The target is a cyanophycin synthase-like N-terminal domain-containing protein from Eggerthellaceae.

Target sequence: MFPQRKLSESAKAPEAFRWACRIVGIEVRPDRMIAYVEVSDERFCFATPALIADLLPRFPNILSHTCVNERGETFMSVAANTSIPHVLEHLVIDEQARLDESTSKVVFVGKTAWSNRPERKACVQVSYADEHIARQALAVAQRELNDALLARVR

Starting minibinder: QPPVAVSESDEDDDDEKVGDPDVSQYMLNRLAENFAKADRPANRREIRRLMIKYERRIARYLANPDAAQQ

Backbone model:
């Protein structure tokens, strides 16, 4: 009656990813909000065309965002293979713009960089008009991005 | 009208890049529109910095068009 051992190796979800991309800290400055971002595994570090397609219904304007990059003038030119923290930046911008639409037009500025690529740590900076809206946008964008990433490995 | 966003990726950090001048001019025009709409000083400074980047790409192309192959 022993023991068939399988309860620890084969039955476990394969690295049951509890999270893929998350904001682990936020610093609020007068002109920028800085999100400290971690990515849990290398498989979640870069976007794919399918991931972007999954995000577009909720964030429909990200592909038209002006984006300084090596390929073109908008996020569309790099979206399918850019870093996930960079995707997060554009989602936060899109969500702030959506939540703030009833006010004046606002230009949002953002910048993303890996701060420690081997540990998959990044710094996502975004301008904001209203701190409460920006915090809400960070939470929504993180949730939607994280859920989309996890759905693709399940 | 979609919201106006200006983003910079660390994937584009080559200050010596030359690039297609028509793309660079189009980007300059977009950044100039964003600059005119931005009323916060920190945002205007960042957009102006990005505009200078594309001005330099165009200048490098005009100085040596054949070097733009990449």
């Amino acid at each position: 009656m022993f023991p068939q051992r399988k309860l620890s190796e084969s039955a476990k979800a394969p690295e049951a990813f509890r999270w893929a991309c998350r904001i682990v800290g936020i610093e609020v400055r007068p002109d920028r909000m800085i999100a400290y971002v971690e990515v849990s595994d290398e498989r979640f570090c870069f976007a794919t065309p399918a991931l972007i397609a999954d995000l577009l219904p909720r964030f429909p304007n990200i592909l038209s965002h002006t984006c300084v990059n090596e390929r073109g003038e908008t996020f569309m030119s790099v979206a399918a293979n850019t870093s996930i923290p960079h995707v997060l930046e554009h989602l936060v911008i899109d969500e702030q713009a959506r939540l703030d639409e009833s006010t004046s037009k606002v230009v949002f500025v953002g910048k993303t960089a890996w701060s420690n690529r081997p540990e998959r740590k990044a710094c996502v900076q975004v301008s904001y008009a209203d701190e409460h809206i920006a915090r809400q946008a960070l939470a929504v964008a993180q949730r939607e991005l994280n859920d989309a990433l996890l759905a693709r490995v399940r | 009208q979609p919201p106006v966003a200006v983003s910079e990726s660390d994937e584009d950090d080559d200050d010596e890049k030359v690039g297609d001048p028509d793309v660079s001019q189009y980007m300059l025009n977009r950044l100039a529109e964003n600059f005119a709409k931005a009323d916060r000083p920190a945002n205007r400074r960042e957009i102006r910095r990005l505009m200078i980047k594309y001005e330099r790409r165009i200048a490098r192309y005009l100085a040596n068009p054949d070097a733009a192959q990449q």

Every structure and outcome here is a computed prediction, and none has been confirmed by experiment.

## Design 1

What do E11G and M27I do to the starting binder?

They are predicted to destabilize the complex. The loop swap removes an acid near target E70, while the helix 1 swap replaces a methionine lying against target T66 and E73. Branched isoleucine may fit less well there, but the model cannot place this design reliably.

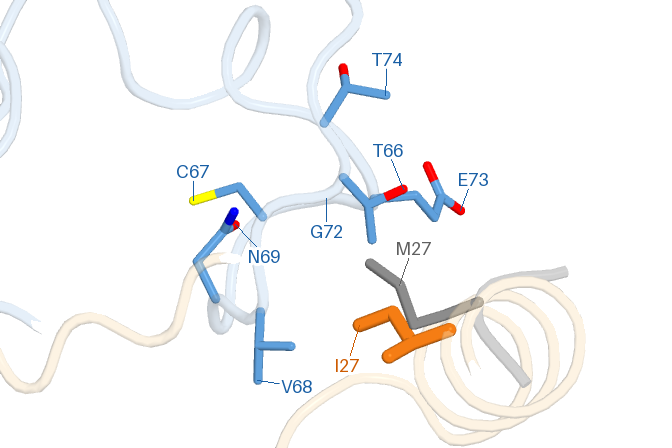
M27I is shown near target T66 and E73, with the old side chain gray, the new one orange and target residues blue. Each close-up shows one of several predicted models, with close polar atoms joined by dashes; the description keeps to bonds found in a majority of the models.

## Design 2

How does the binder fare with S7M and E11Q?

It ranks lower than the start. S7, on the binder's strand, hydrogen-bonds to target H86, E89 and H90. Methionine is larger and has no hydroxyl, so it probably suits this polar site poorly, though the new pose is uncertain and E11Q may contribute.

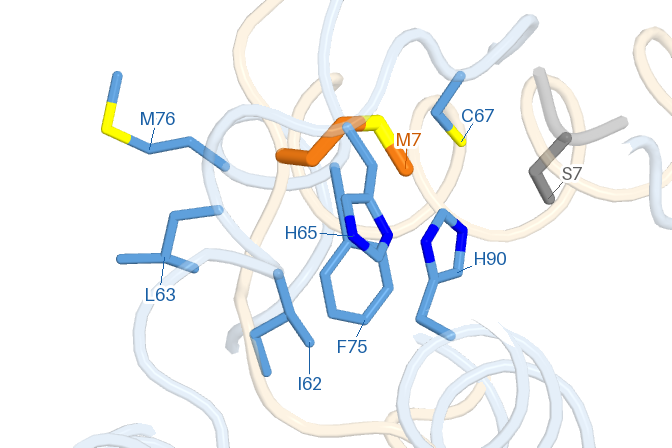
S7M is laid onto the earlier pose near target H65, C67 and H90.

## Design 3

What if the helices take M27V, R30Y, N43E and E46K?

Predicted affinity is lower. In the incumbent, M27 and R30 rest against target T66 and E73, N43 hydrogen-bonds to target R32, and E46 meets target V109. With no dependable pose for the variant, the loss cannot be traced to one swap.

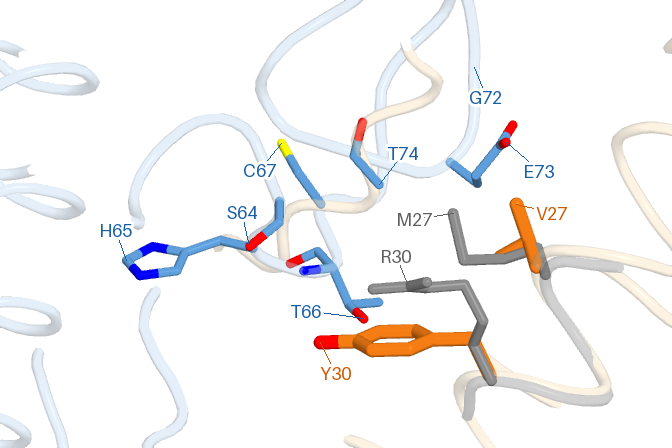
R30Y and M27V are overlaid on the earlier pose beside target S64, T66 and E73.

## Design 4

Do the loop swaps P2V and E11R help?

No, the design is less likely to bind, by the model. Binder P2 has no steady contact, and arginine at position 11 would reverse a charge that sits close to target E70. That looks favorable, so the old contacts do not explain the result, and the new ones are unresolved.

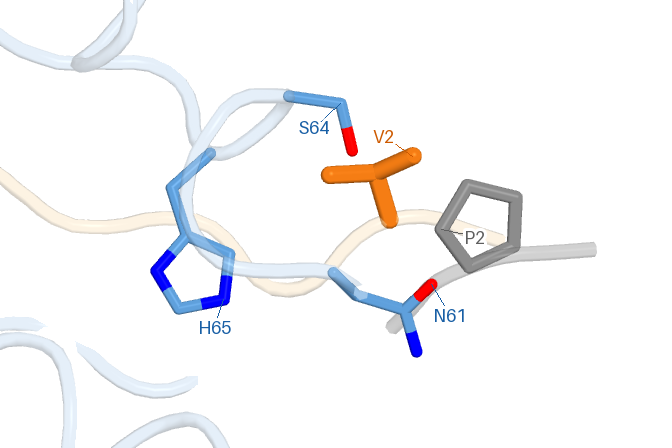
P2V appears with target N61, S64 and H65.

## Design 5

What comes of V4N, V6L, D10S and K53Y?

The combination ranks lower, with no clear binding mode. The incumbent's V4, V6 and D10 form backbone hydrogen bonds along the target strand from F108 to T112, while its K53 only grazes target V68. The new side chains may disturb that pairing.

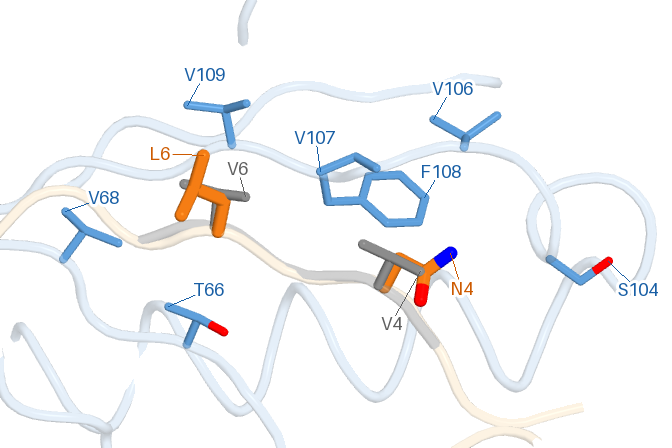
V6L and V4N are drawn with target T66, V107 and F108.

## Design 6

Are S7T and D10A tolerated?

Predicted affinity falls, and the start remains the incumbent. Threonine keeps the hydroxyl, but its extra methyl may crowd target H86, E89 and H90. Alanine cannot make binder D10's hydrogen bond to the backbone of target W114. Either could matter, as the variant's placement is unsure.

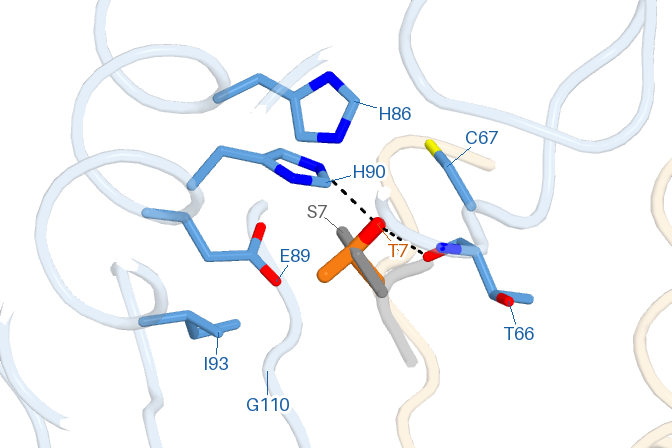
S7T is shown among target H86, E89 and H90.

## Design 7

What happens with Y26R and K37A in helix 1?

The design ranks far higher and becomes the incumbent. Where tyrosine leaned on target E73, R26 forms a salt bridge, a plausible source of the gain. A37 only brushes target K105 and V107, but neither swap is tested alone. Binder M27 also gains contact with target V68.

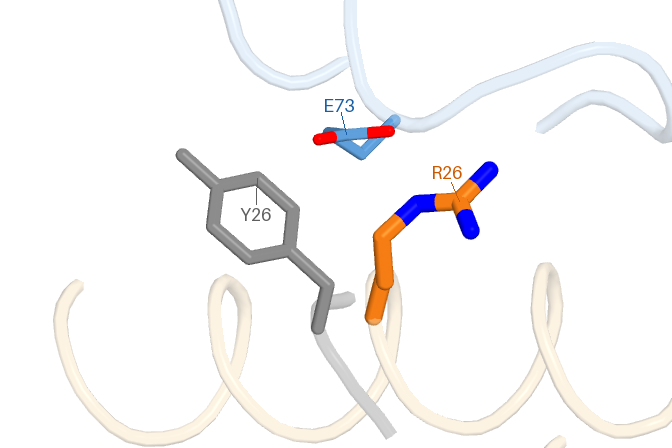
Y26R is shown beside target E73.

## Design 8

How do D10K and R26L compare?

They are predicted to destabilize the complex greatly, and no reliable pose emerges. Leucine cannot keep the salt bridge to target E73, and lysine cannot accept a hydrogen bond from the backbone of target W114. Both losses may count.

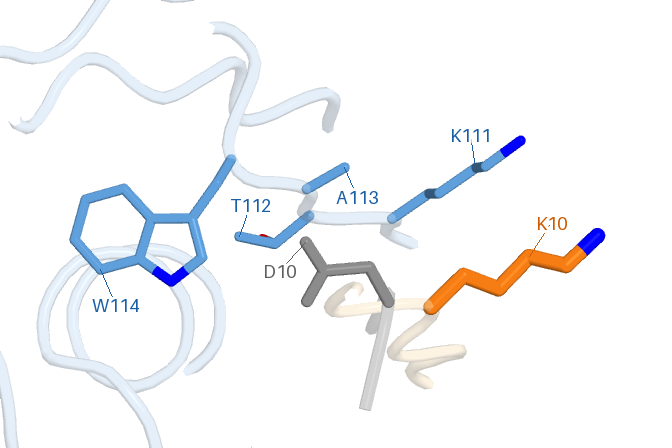
D10K appears alongside target K111, T112, A113 and W114.

## Design 9

What is the effect of V6Y with V23H?

Predicted affinity is higher, and both swaps carry forward. In helix 1, H23 hydrogen-bonds to the backbone of target N69 and G72, in a loop that valine hardly reached. The binder shifts, and Y6 loses valine's backbone bonds to target F108 and G110. The histidine's gains may outweigh a cost on the strand.

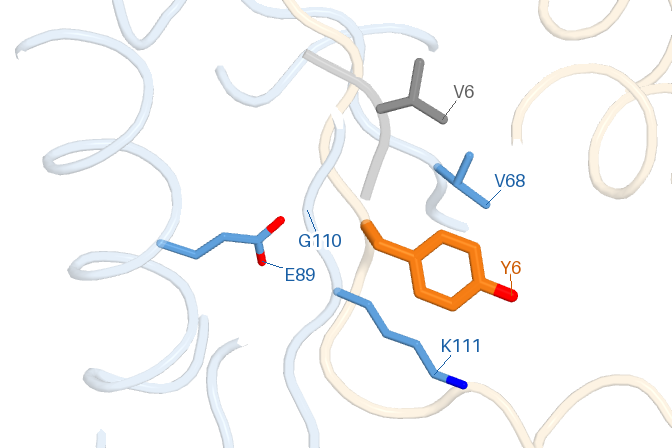
V6Y is shown near target V68, E89 and G110, with the old binder laid onto the new pose.

## Design 10

Can helix 1 take R30N and N34K?

This design ranks lower. N30 still hydrogen-bonds to target T66, but lacks arginine's reach to target S64 and E73. K34 touches the same threonine without asparagine's hydrogen bond. A thinner polar network is the likely cause.

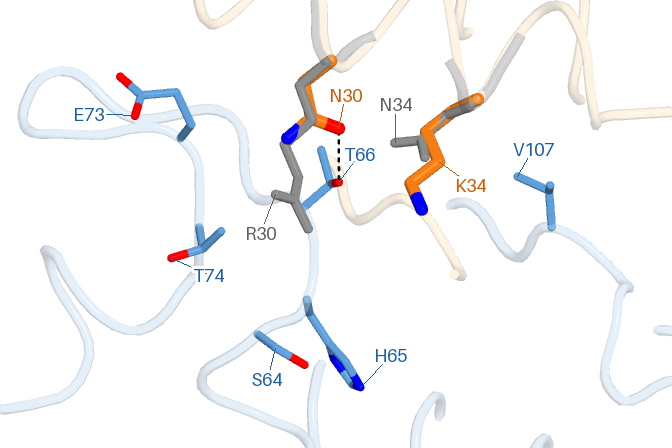
R30N and N34K are drawn near target S64, T66 and E73.

## Design 11

Where do Y6V, D12G, D13L and R40M lead?

Together they are predicted to stabilize the complex, giving a new incumbent. The pose shifts, and V6 regains its backbone bonds to target F108 and G110. L13 settles against target V68, N69 and E70, where aspartate had no steady contact. G12 and M40 make only glancing contact, so strand pairing and leucine packing are the likelier contributors.

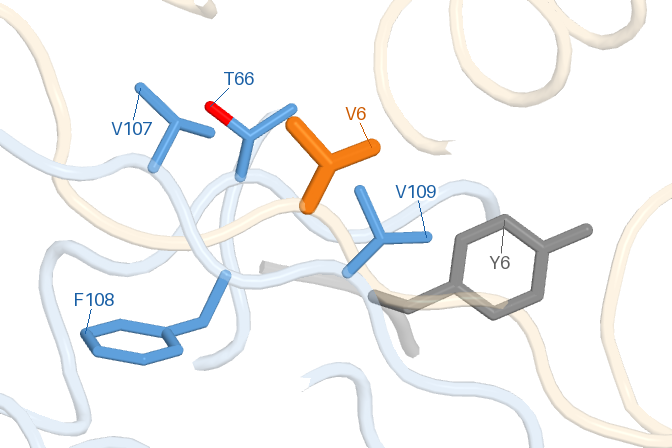
Y6V is shown near target T66 and F108, with the old binder overlaid on the new pose.

## Design 12

What about R30K and Y54S?

By the model, binding becomes far less likely, and the pose is unresolved. Serine is probably too small to cover target V68 as Y54 does from helix 2. Lysine keeps binder R30's charge but may not reproduce its hydrogen bond to target T66.

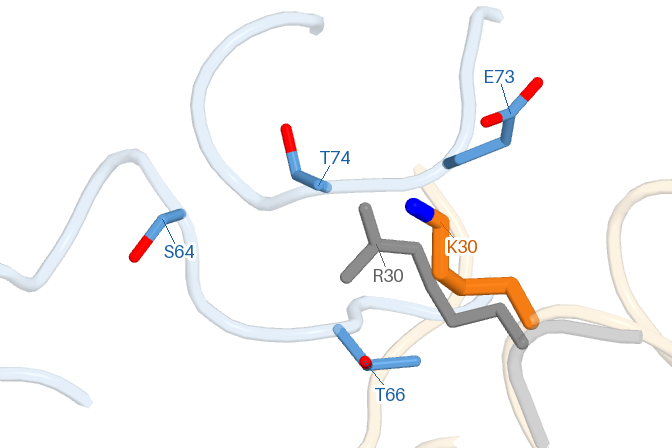
R30K is laid onto the earlier pose beside target S64, T66 and E73.

## Design 13

How does the complex respond to V4N, D14P, R26G and Y54F?

Predicted affinity is much lower. Glycine gives up the salt bridge to target E73 and may loosen helix 1, while proline could disrupt binder D14's backbone bond to target E70. The model finds no convincing placement, so the other swaps cannot be excused.

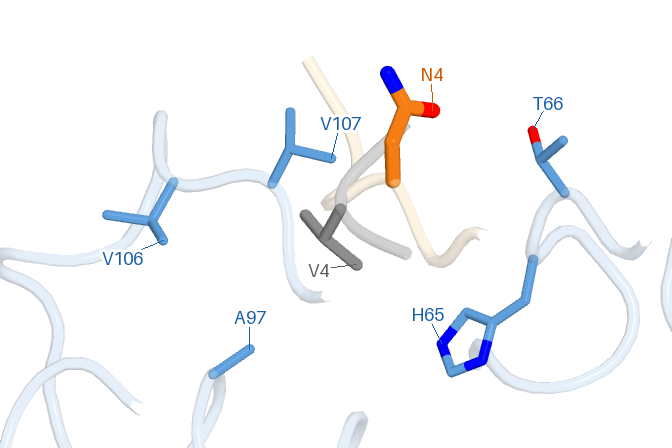
V4N appears with target H65, A97 and V107.

## Design 14

What follows from P3H, A5L, A37E and R57Y?

The design ranks far lower. Binder A5 fits against target H65 and I93 and pairs with the backbone of target T66. Leucine keeps only faint contacts, and binder S7 loses bonds to target T66, H86 and E89, suggesting that bulk displaces the strand. R57Y also removes a salt bridge to target E70.

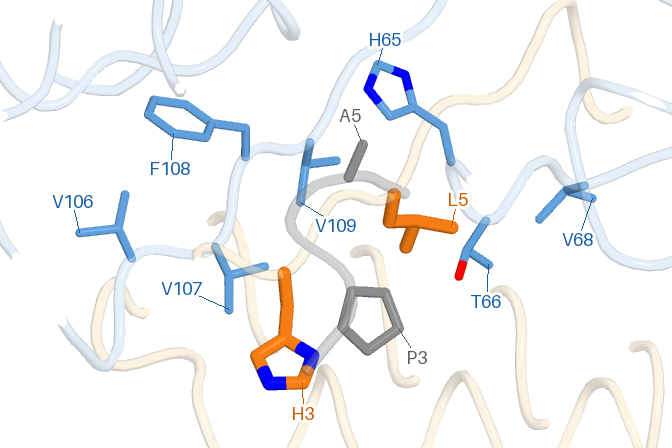
A5L and P3H are shown with target H65, T66, V107 and F108.

## Design 15

Do L13M and N34D change the ranking?

Yes, the pair ranks below the incumbent. M13 keeps contact with target V68 but lets go of N69 and E70, while D34 retains the hydrogen bond to target T66. Reduced loop packing may be responsible, though the added charge could also matter.

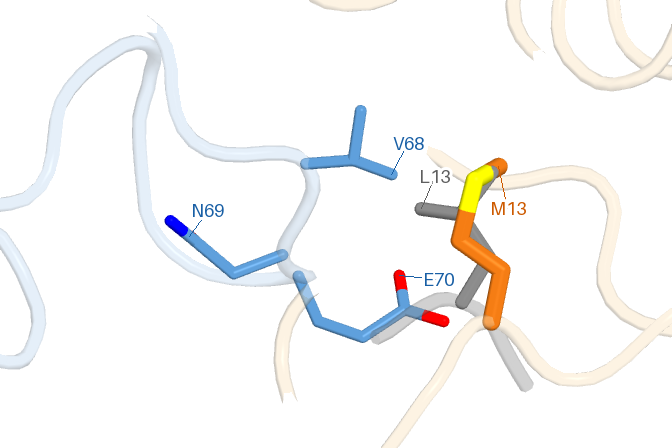
L13M is drawn beside target V68, N69 and E70.

## Design 16

How do P3T, D10W, R30Y and A42E perform?

They make binding less likely in the model. W10 keeps its backbone pairing with target T112 but loses the bond to W114. Y30 rests on target E73 and no longer bonds to T66. Contacts change little at binder positions 3 and 42, so the lost hydrogen bonds are the likelier explanation.

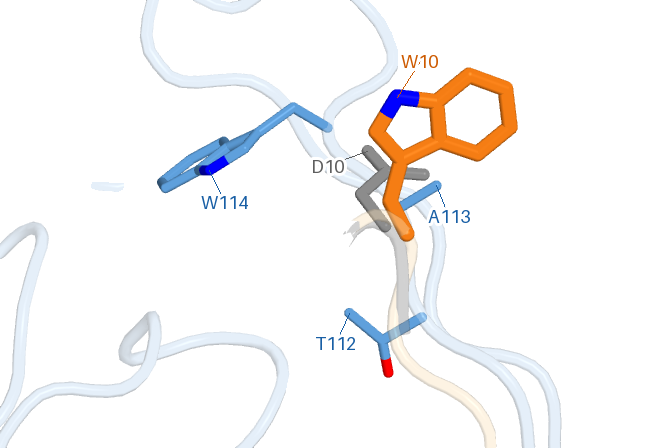
D10W is shown with target T112, A113 and W114.

## Design 17

What results from V6L, S7D, M27W and R30G?

The swaps are predicted to destabilize the complex severely. L6 keeps valine's contacts and W27 spreads across more of the target. However, D7 puts a negative charge next to target E89, and G30 abandons target T66, as does the hydrogen bond from binder N34. Repulsion and a looser helix 1 may both contribute.

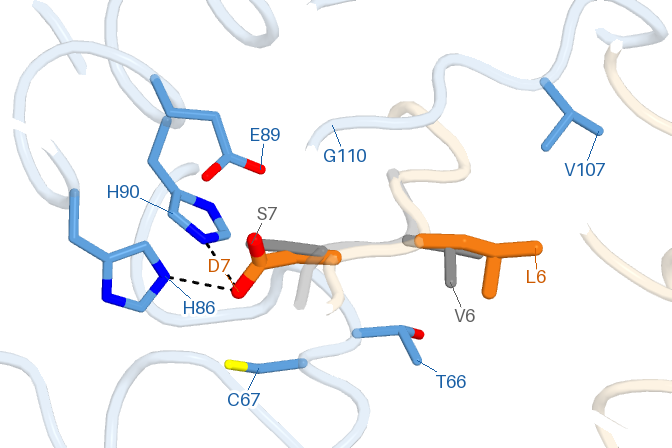
S7D and V6L appear among target T66, H86, E89 and H90.

## What the target wants

Which design ranks highest overall?

Design 11 does, far above the start. It carries D12G, D13L, V23H, Y26R, K37A and R40M.

Its sequence: QPPVAVSESDEGLDDEKVGDPDHSQRMLNRLAENFAAADMPANRREIRRLMIKYERRIARYLANPDAAQQ

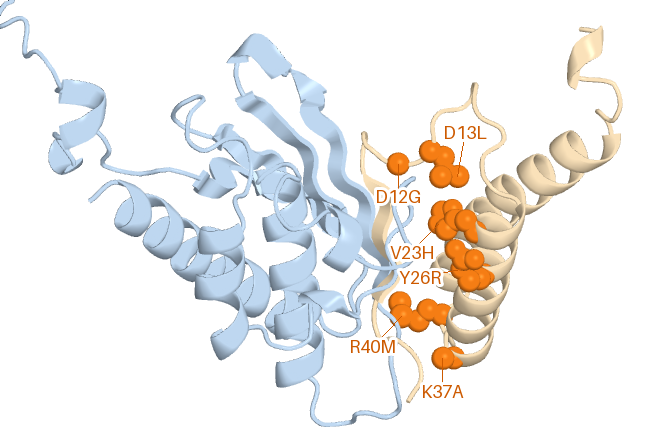
The whole final complex is shown with the target pale blue, the binder pale orange and side chains that differ from the start as orange spheres.

What do the predictions favor in a binder?

They favor an extended segment, binder positions 4 to 10, whose backbone pairs with target T66 and V68 on one side and F108, G110 and T112 on the other. Because swaps always come in groups, individual preferences are inferences. The segment appears to need a small alanine at 5, valine at 6, serine at 7 for target H86, E89 and H90, and aspartate at 10 for the backbone of target W114.

Around it, the model favors arginines at binder positions 26 and 57 opposite target E73 and E70, histidine at 23 against target G72, and hydrogen bonds from R30 and N34 to target T66. Binder L13, M27, L50 and Y54 give target V68 hydrophobic cover, while binder N43, E46 and I47 meet target V109.

The predictions argue against bulk at binder positions 5 and 7, an acid near target E89, and replacing binder D10, R26 or R30 with side chains that cannot keep their polar contacts.